The target is a bacterial DinB-like domain-containing protein.

Target sequence: MDQKTILLSQMAANHNEPNWFVPIERALGGLTNQQAKEKSGDSNSIWEIVNHLIFWNERYLQRFRGNPQTQKIESNDETFHHENEENWDDAKNQLFSVLANWTTAVKEADEEIFERSAHKDRHDPWYSVLANINIHNAYHIGQIVEIRKSQGNWDSEKGVH

Starting binder sequence: SSSSASILSSEVNSPGFQMFIQDLDNEQLIQGLKEIKDRFEQTTDPRERARLRQMARSIVRILARGDGEAQRTAAQYARELGL

Predicted structure:
């Protein structure tokens, strides 16, 4: 009962409803193509982080919908470089779309699905996997804001506090 | 190019490592433990040995949620690596 409500609250906080931190929609607001591509030292660019978020959220969304992808990945690092990055606005819209699709999928899911395993080989229930996906999304949102601060393009009026 | 080779090169303390190993099936995880053990037996570097144990600990935890064979394999590697 409260599992779905808690998960939806976390998903909204990550996507487009400010809570204890800024959501991704605000974190990416006003970012230009050049700023998204910019790398410093060994750090990933914001664009690479967005591709990484698209990859993992889409992979698990398709699994949640009953369409598990069979493609195996060789490393987590490859997810930052998974697709050709020709248009920053398209990458942003792709991320926002997958997060909106997650919200719809969770809202429409039968409550019993959250007790089912997300993995064929072991018992790892969806309520736990989704909570970890939400934490992973929040981690990278914080990383994006810190990158923007280091670039000098973070508007302090977008943050909470 | 195997997923187990990618496990050995991973940053064990990052959220990326945990998300990556959570996505693997039991055969890939068991192969990863095999390669961790082999590397553990080859190195005398205490920092590398600690890193390898930490990686193995994470994998053993996942396998413990599997079937009886996965659980027995996890227990065997835990004993062999001093986990």
């Amino acid at each position: 009962m409260d599992q779905k409500t808690i998960l939806l609250s976390q998903m909204a906080a990550n996507h487009n409803e400010p809570n204890w931190f800024v959501p991704i929609e605000r974190a990416l607001g006003g970012l230009t193509n050049q700023q998204a591509k910019e790398k410093s030292g060994d750090s990933n660019s914001i664009w690479e982080i967005v591709n990484h978020l698209i990859f993992w959220n889409e992979r698990y969304l398709q699994r949640f919908r009953g369409n598990p992808q069979t493609q195996k990945i060789e490393s987590n690092d490859e997810t930052f470089h998974h697709e050709n990055e020709e248009n920053w606005d398209d990458a942003k819209n792709q991320l926002f779309s997958v997060l909106a699709n997650w919200t719809t999928a969770v809202k429409e899911a039968d409550e019993e699905i959250f007790e089912r395993s997300a993995h064929k080989d072991r018992h790892d229930p969806w309520y736990s996997v989704l909570a970890n996906i939400n934490i992973h999304n929040a981690y990278h949102i914080g990383q994006i804001v810190e990158i923007r601060k280091s670039q000098g393009n973070w508007d302090s009026e977008k943050g909470v506090h | 190019s195997s997923s187990s080779a990618s496990i050995l090169s991973s940053e064990v303390n990052s959220p990326g490592f945990q998300m990556f190993i959570q996505d693997l099936d039991n055969e890939q995880l068991i192969q990863g433990l095999k390669e961790i053990k082999d590397r553990f037996e080859q190195t005398t570097d205490p920092r590398e040995r600690a890193r390898l144990r930490q990686m193995a600990r994470s994998i053993v935890r996942i396998l413990a949620r599997g079937d009886g064979e996965a659980q027995r394999t996890a227990a065997q590697y835990a004993r062999e690596l001093g986990l």

Every structure and outcome here comes from computational prediction, and no affinity has been measured.

## Variant 1

Problem: Are S3R, M19I and L29E together predicted to weaken or strengthen the binder's grip on the target?

Solution: They weaken the predicted grip greatly, so the starting design remains the reference, meaning the best design so far. In it, binder M19 in helix 1 packs against target W56 and H136, while binder S3 and L29 only graze the target. The variant has no reliable pose. A branched isoleucine or either new charge could be responsible, but their effects cannot be separated.

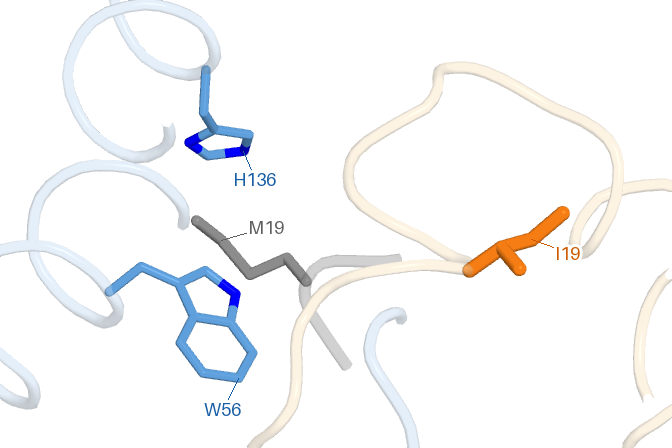
M19I near target W56 and H136, overlaid on the reference pose, with the old side chain gray, the new one orange and target residues blue. The close-ups each come from a single predicted structure, whose polar contacts are dashed; the description keeps to bonds found in a majority of the models.

## Variant 2

Problem: A binder at least as good as the reference is needed. Is the Q22D variant predicted to clear that bar?

Solution: Yes, it roughly matches the reference, which stays in place. Binder Q22, in helix 1, hydrogen-bonds to target R122 through its backbone, and D22 does the same. A main-chain bond can survive a change of side chain, which probably explains why a shorter, charged residue is tolerated.

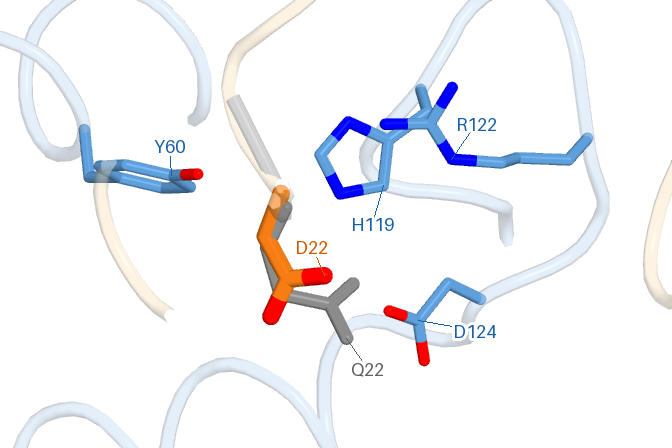
Q22D with target Y60, H119, R122 and D124.

## Variant 3

Problem: Does S2Y make the binder stickier to the target in the model?

Solution: No, it is predicted to be about equally sticky, and S2Y is not kept. Binder S2, in the N-terminal loop, only brushes target E74, whereas the larger tyrosine packs against it. An aromatic ring resting on a charged loop residue apparently adds little.

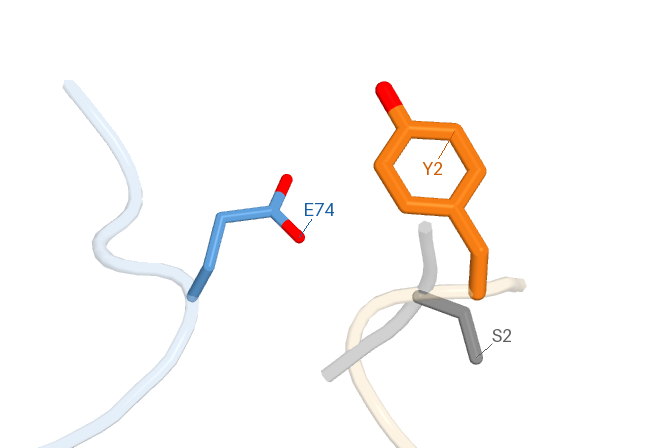
S2Y beside target E74.

## Variant 4

Problem: If the F20R variant were made, would it be expected to lose grip on the target?

Solution: Yes, its predicted grip loosens, so F20 stays. This phenylalanine in binder helix 1 lies against target I73, E74, S75 and N76. Arginine trades that packing for a hydrogen bond to the E74 backbone. Binder A5 gains packing on target E74, but binder S6 loses its hold on E74 and S75. A flexible, charged chain seems a poor replacement for a broad nonpolar ring covering this stretch.

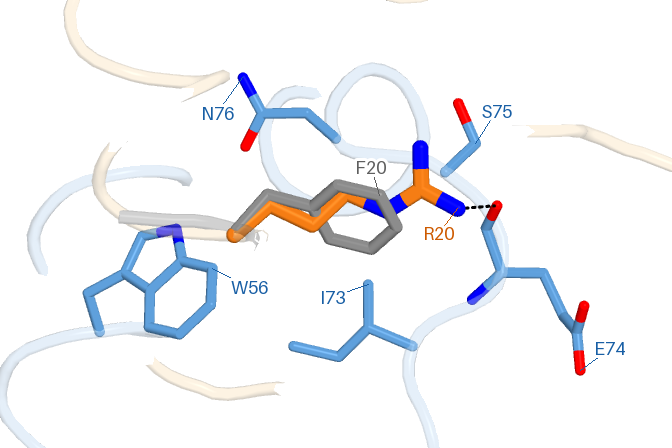
F20R among target W56, I73, E74, S75 and N76.

## Variant 5

Problem: Does D23N weaken or strengthen the modelled grip?

Solution: It weakens it, and the reference keeps D23. From binder helix 1, this aspartate packs on target W56 and R59 and forms salt bridges with R59 and R63. Asparagine has nearly the same shape and keeps the packing, but offers the arginines only neutral hydrogen bonds. With shape held almost constant, the likely cause is the missing negative charge.

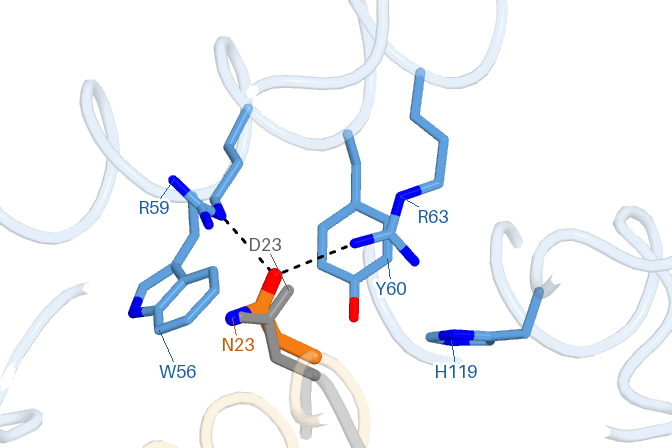
D23N with target W56, R59, Y60, R63 and H119.

## Variant 6

Problem: Is the variant carrying S2E, D25E and G66F predicted to be at least as good as the reference?

Solution: No, it falls short and is dropped. Binder D25, in the loop after helix 1, forms a salt bridge with target K72. The longer E25 instead lies on target H119, K120 and D121, hydrogen-bonding to the backbone there while staying near D121's like charge. Binder F66 adds packing on target R122 and H123, and binder E2 makes little contact.

Meanwhile, binder S6, P15 and F20 lose packing on target S75, Y139 and E74, respectively. Gains on one side may come at the other's expense, though no single substitution can be blamed.

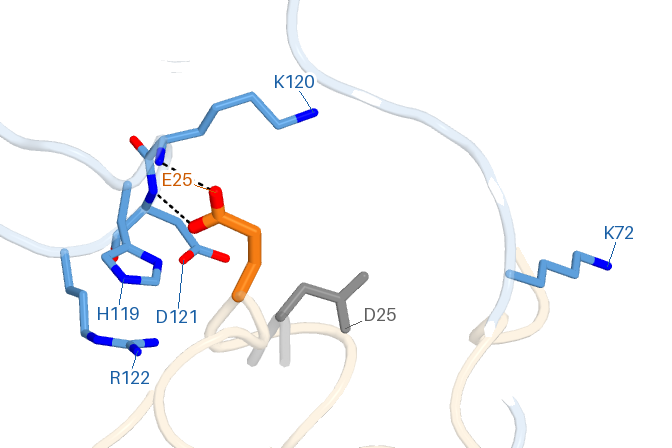
D25E with target K72, H119, K120, D121 and R122.

## Variant 7

Problem: Is M19A predicted to make the binder stickier?

Solution: No, it is about equally sticky, and the reference is unchanged. Alanine in binder helix 1 still packs on target W56 but cannot reach H136 as methionine does. Binder D23 gains a backbone hydrogen bond to target H119. The H136 contact thus looks dispensable, so its loss alone is unlikely to explain the earlier variant containing M19I.

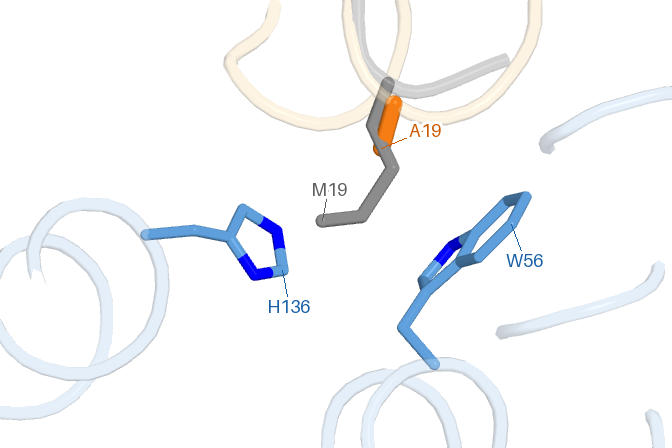
M19A beside target W56 and H136.

## Variant 8

Problem: Would the Q28H variant be expected to lose grip?

Solution: No, its predicted grip stays about the same, and Q28 is retained. This glutamine in binder helix 2 packs on target K72, which histidine scarcely reaches. The salt bridge from binder D25 to K72 also disappears, as does the backbone bond from binder R65 to target H123, while binder D23 gains one to target H119. The K72 contacts appear to matter little.

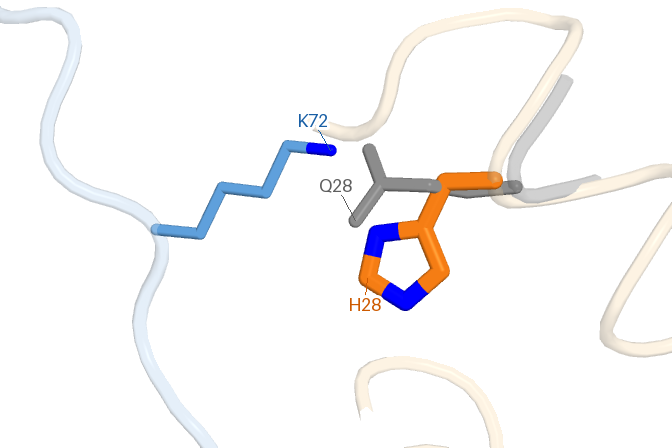
Q28H beside target K72.

## Variant 9

Problem: Does P15D weaken or strengthen the predicted grip?

Solution: Neither, the grip is essentially unchanged, so P15 stays. This proline, in the binder loop before helix 1, packs on target Y139. Aspartate packs on Y139 and H140, hydrogen-bonds to Y139 and Q143, and bonds through its backbone to target N76. The richer network brings no clear benefit, perhaps because aspartate must shed bound water to make it.

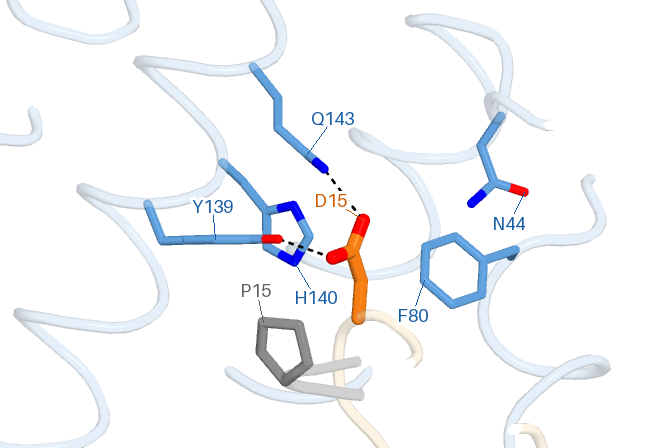
P15D with target N44, F80, Y139, H140 and Q143, with the earlier binder overlaid on the new pose.

## Variant 10

Problem: With P15I, N26Q and R65H, is the binder predicted to be at least as good as the reference?

Solution: Yes, it is about level, though it does not replace the reference. Binder I15 extends proline's packing from target Y139 to H136. In binder helix 2, Q26 keeps asparagine's contacts with target D121 but loses the hydrogen bond to R122. In binder helix 3, H65 keeps the backbone bond to target H123 but lacks arginine's salt bridge with D124. Either the lost interactions are minor or the added packing offsets them.

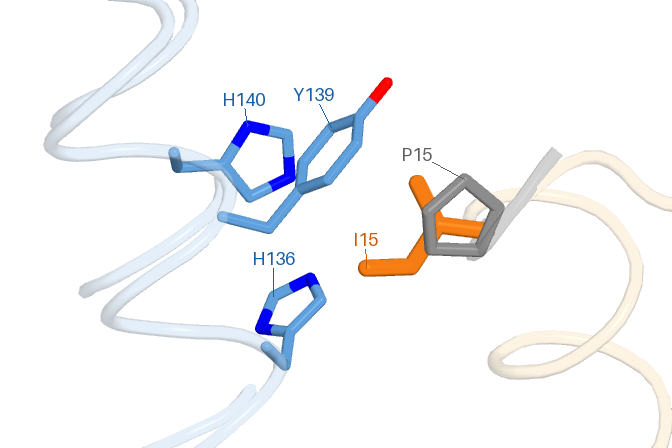
P15I with target H136, Y139 and H140.

## Variant 11

Problem: Do D25Y, I62Q and R65Y make the binder stickier in the model?

Solution: No, it is predicted to be far less sticky and is discarded. In the reference, binder D25 pairs with target K72, while binder I62 and R65 in helix 3 meet target R122, H123 and D124. The variant cannot be placed on the target with confidence. Swapping charged residues for bulky rings while making position 62 polar may be too much at once, but the cause is unresolved.

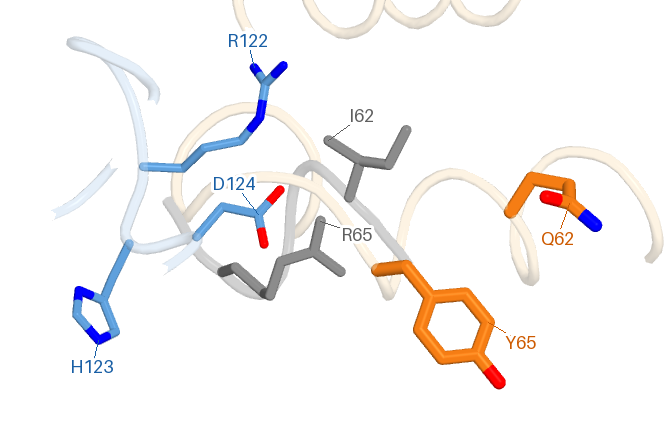
R65Y and I62Q near target R122, H123 and D124, overlaid on the reference pose.

## Variant 12

Problem: If the N26H variant were made, would its predicted grip loosen?

Solution: No, it stays about the same, and N26 is retained. Histidine in binder helix 2 preserves the backbone hydrogen bond and packing with target D121, and it packs on R122 where asparagine hydrogen-bonds to it. As with Q26, the D121 contacts persist, suggesting some freedom in how this side chain meets R122.

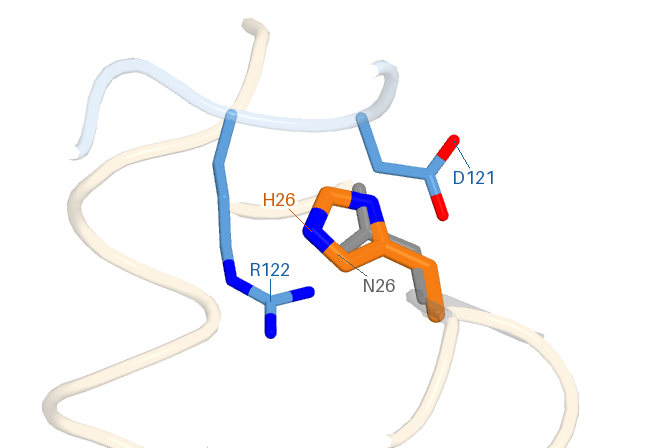
N26H beside target D121 and R122.

## Variant 13

Problem: Are S6N, S9K and V12P together predicted to weaken or strengthen the grip?

Solution: They strengthen it, and this variant becomes the reference. All three lie in the binder's N-terminal loop. Serine 6 hydrogen-bonds to the backbone of target E74 and packs on S75, whereas N6 pairs with E74 backbone to backbone. Positions 9 and 12 have no steady target contact before or after.

Elsewhere, binder P15 gains a backbone bond to target N76 and binder D25 a salt bridge with target K120, while binder R65 loses its bond to target H123. Proline may stiffen the loop in a useful shape, but the credit belongs to the set.

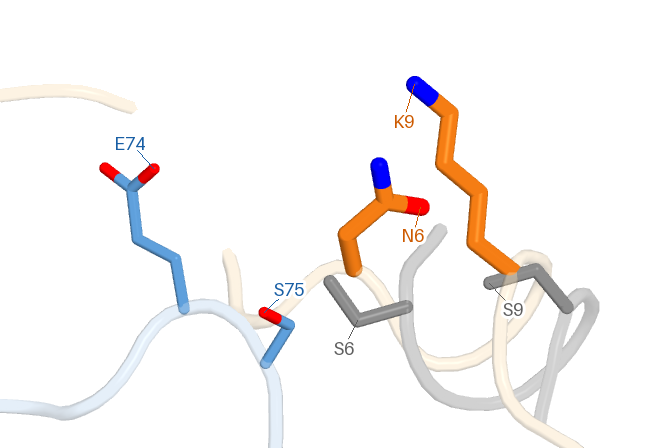
S6N and S9K, shown with target E74 and S75.

## Variant 14

Problem: Is the variant with A5E, P15A and D25E predicted to be at least as good as the new reference?

Solution: No, it falls short, and none of these substitutions is kept. Binder A5 grazes target I73 and E74, but E5 has no steady contact, possibly because E74 repels it. Binder A15 gives up proline's hold on target N76, Y139 and H140. Binder E25 loses aspartate's salt bridges with target K72 and K120, and binder L24 and N26 lose backbone bonds to target H119 and D121. Both variants containing D25E fare worse, but neither tests it alone.

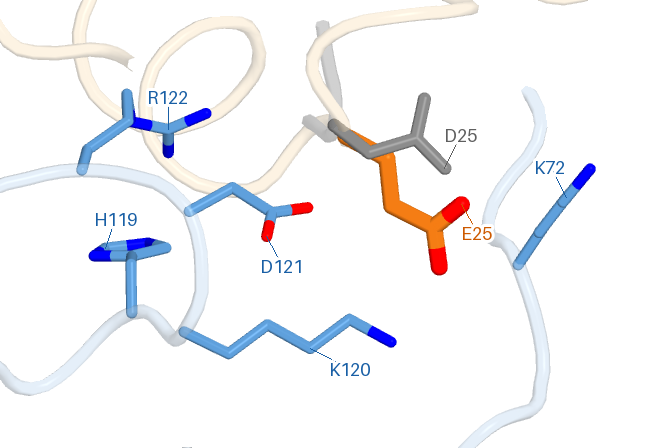
D25E alongside target K72, H119, K120, D121 and R122.

## Variant 15

Problem: Does I62T make the binder stickier in the model?

Solution: Yes, it is predicted to be stickier, and it becomes the reference. Threonine in binder helix 3 packs on target R122 just as isoleucine does, so the local contact does not explain the gain. Target Y60 gains packing and a backbone hydrogen bond from binder M19, plus a hydrogen bond from binder Q22, while losing one from binder D23. The smaller, more polar threonine may let helix 1 settle differently against the target.

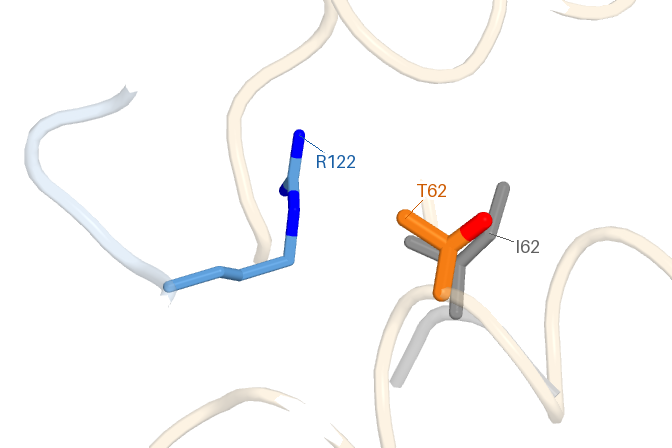
I62T beside target R122.

## Variant 16

Problem: If a variant with G16Q, L29I and L63F were made, would it be expected to lose grip?

Solution: Yes, its predicted grip loosens greatly, and the reference stands. Binder G16, in the loop before helix 1, only skims target H52, W56, N76 and H136. Glutamine there packs on target F80 and makes a backbone bond to N76, while binder P15 loses its contacts with N76 and H140. Binder N6 also loses its backbone pairing with target E74.

Binder F63 in helix 3 now packs on target R122, and binder I29 in helix 2 loses leucine's faint contact with it. A side chain at position 16 may displace the loop, although the other substitutions could also contribute.

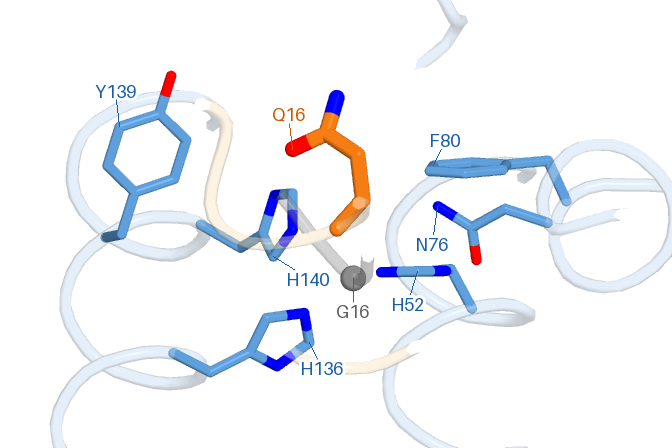
G16Q with target H52, N76, F80, H136, Y139 and H140.

## The best design

The best design carries S6N, S9K, V12P and I62T. It is predicted to bind far better than the starting design, with a confidently modelled interface.

Final binder sequence: SSSSANILKSEPNSPGFQMFIQDLDNEQLIQGLKEIKDRFEQTTDPRERARLRQMARSIVRTLARGDGEAQRTAAQYARELGL

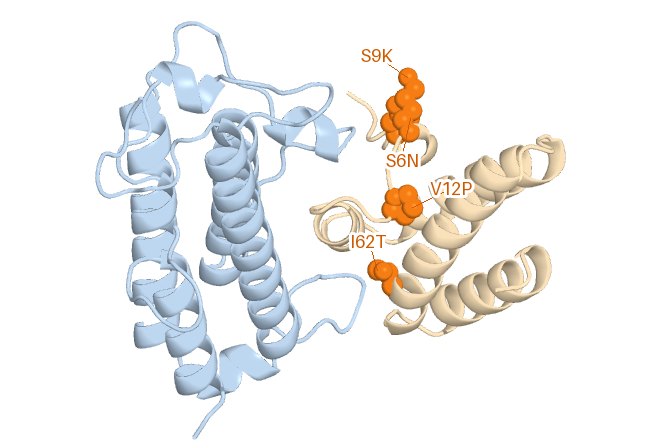
The final complex, with the target pale blue, the binder pale orange and side chains that differ from the start as orange spheres.

## What this target wants

The predictions favor a negative charge at binder position 23, facing target R59 and R63, and a broad nonpolar ring at position 20, covering target W56 and I73 through N76. They also favor threonine over isoleucine at binder position 62, beside target R122, and the combination of N6, K9 and P12 in the binder's N-terminal loop.

Binder residues 22, 24, 26 and 65 hold the target's H119 to H123 loop through backbone bonds. Positions 22, 26 and 65 accept some other polar side chains, position 19 accepts alanine, and position 15 accepts aspartate or, in combination, isoleucine.

The predictions argue against neutralizing binder D23 or putting arginine at position 20. Replacing binder D25 or enlarging G16 also looks risky, though that evidence comes only from combined substitutions. Extra contacts alone are a poor guide, since several variants add them with no predicted gain.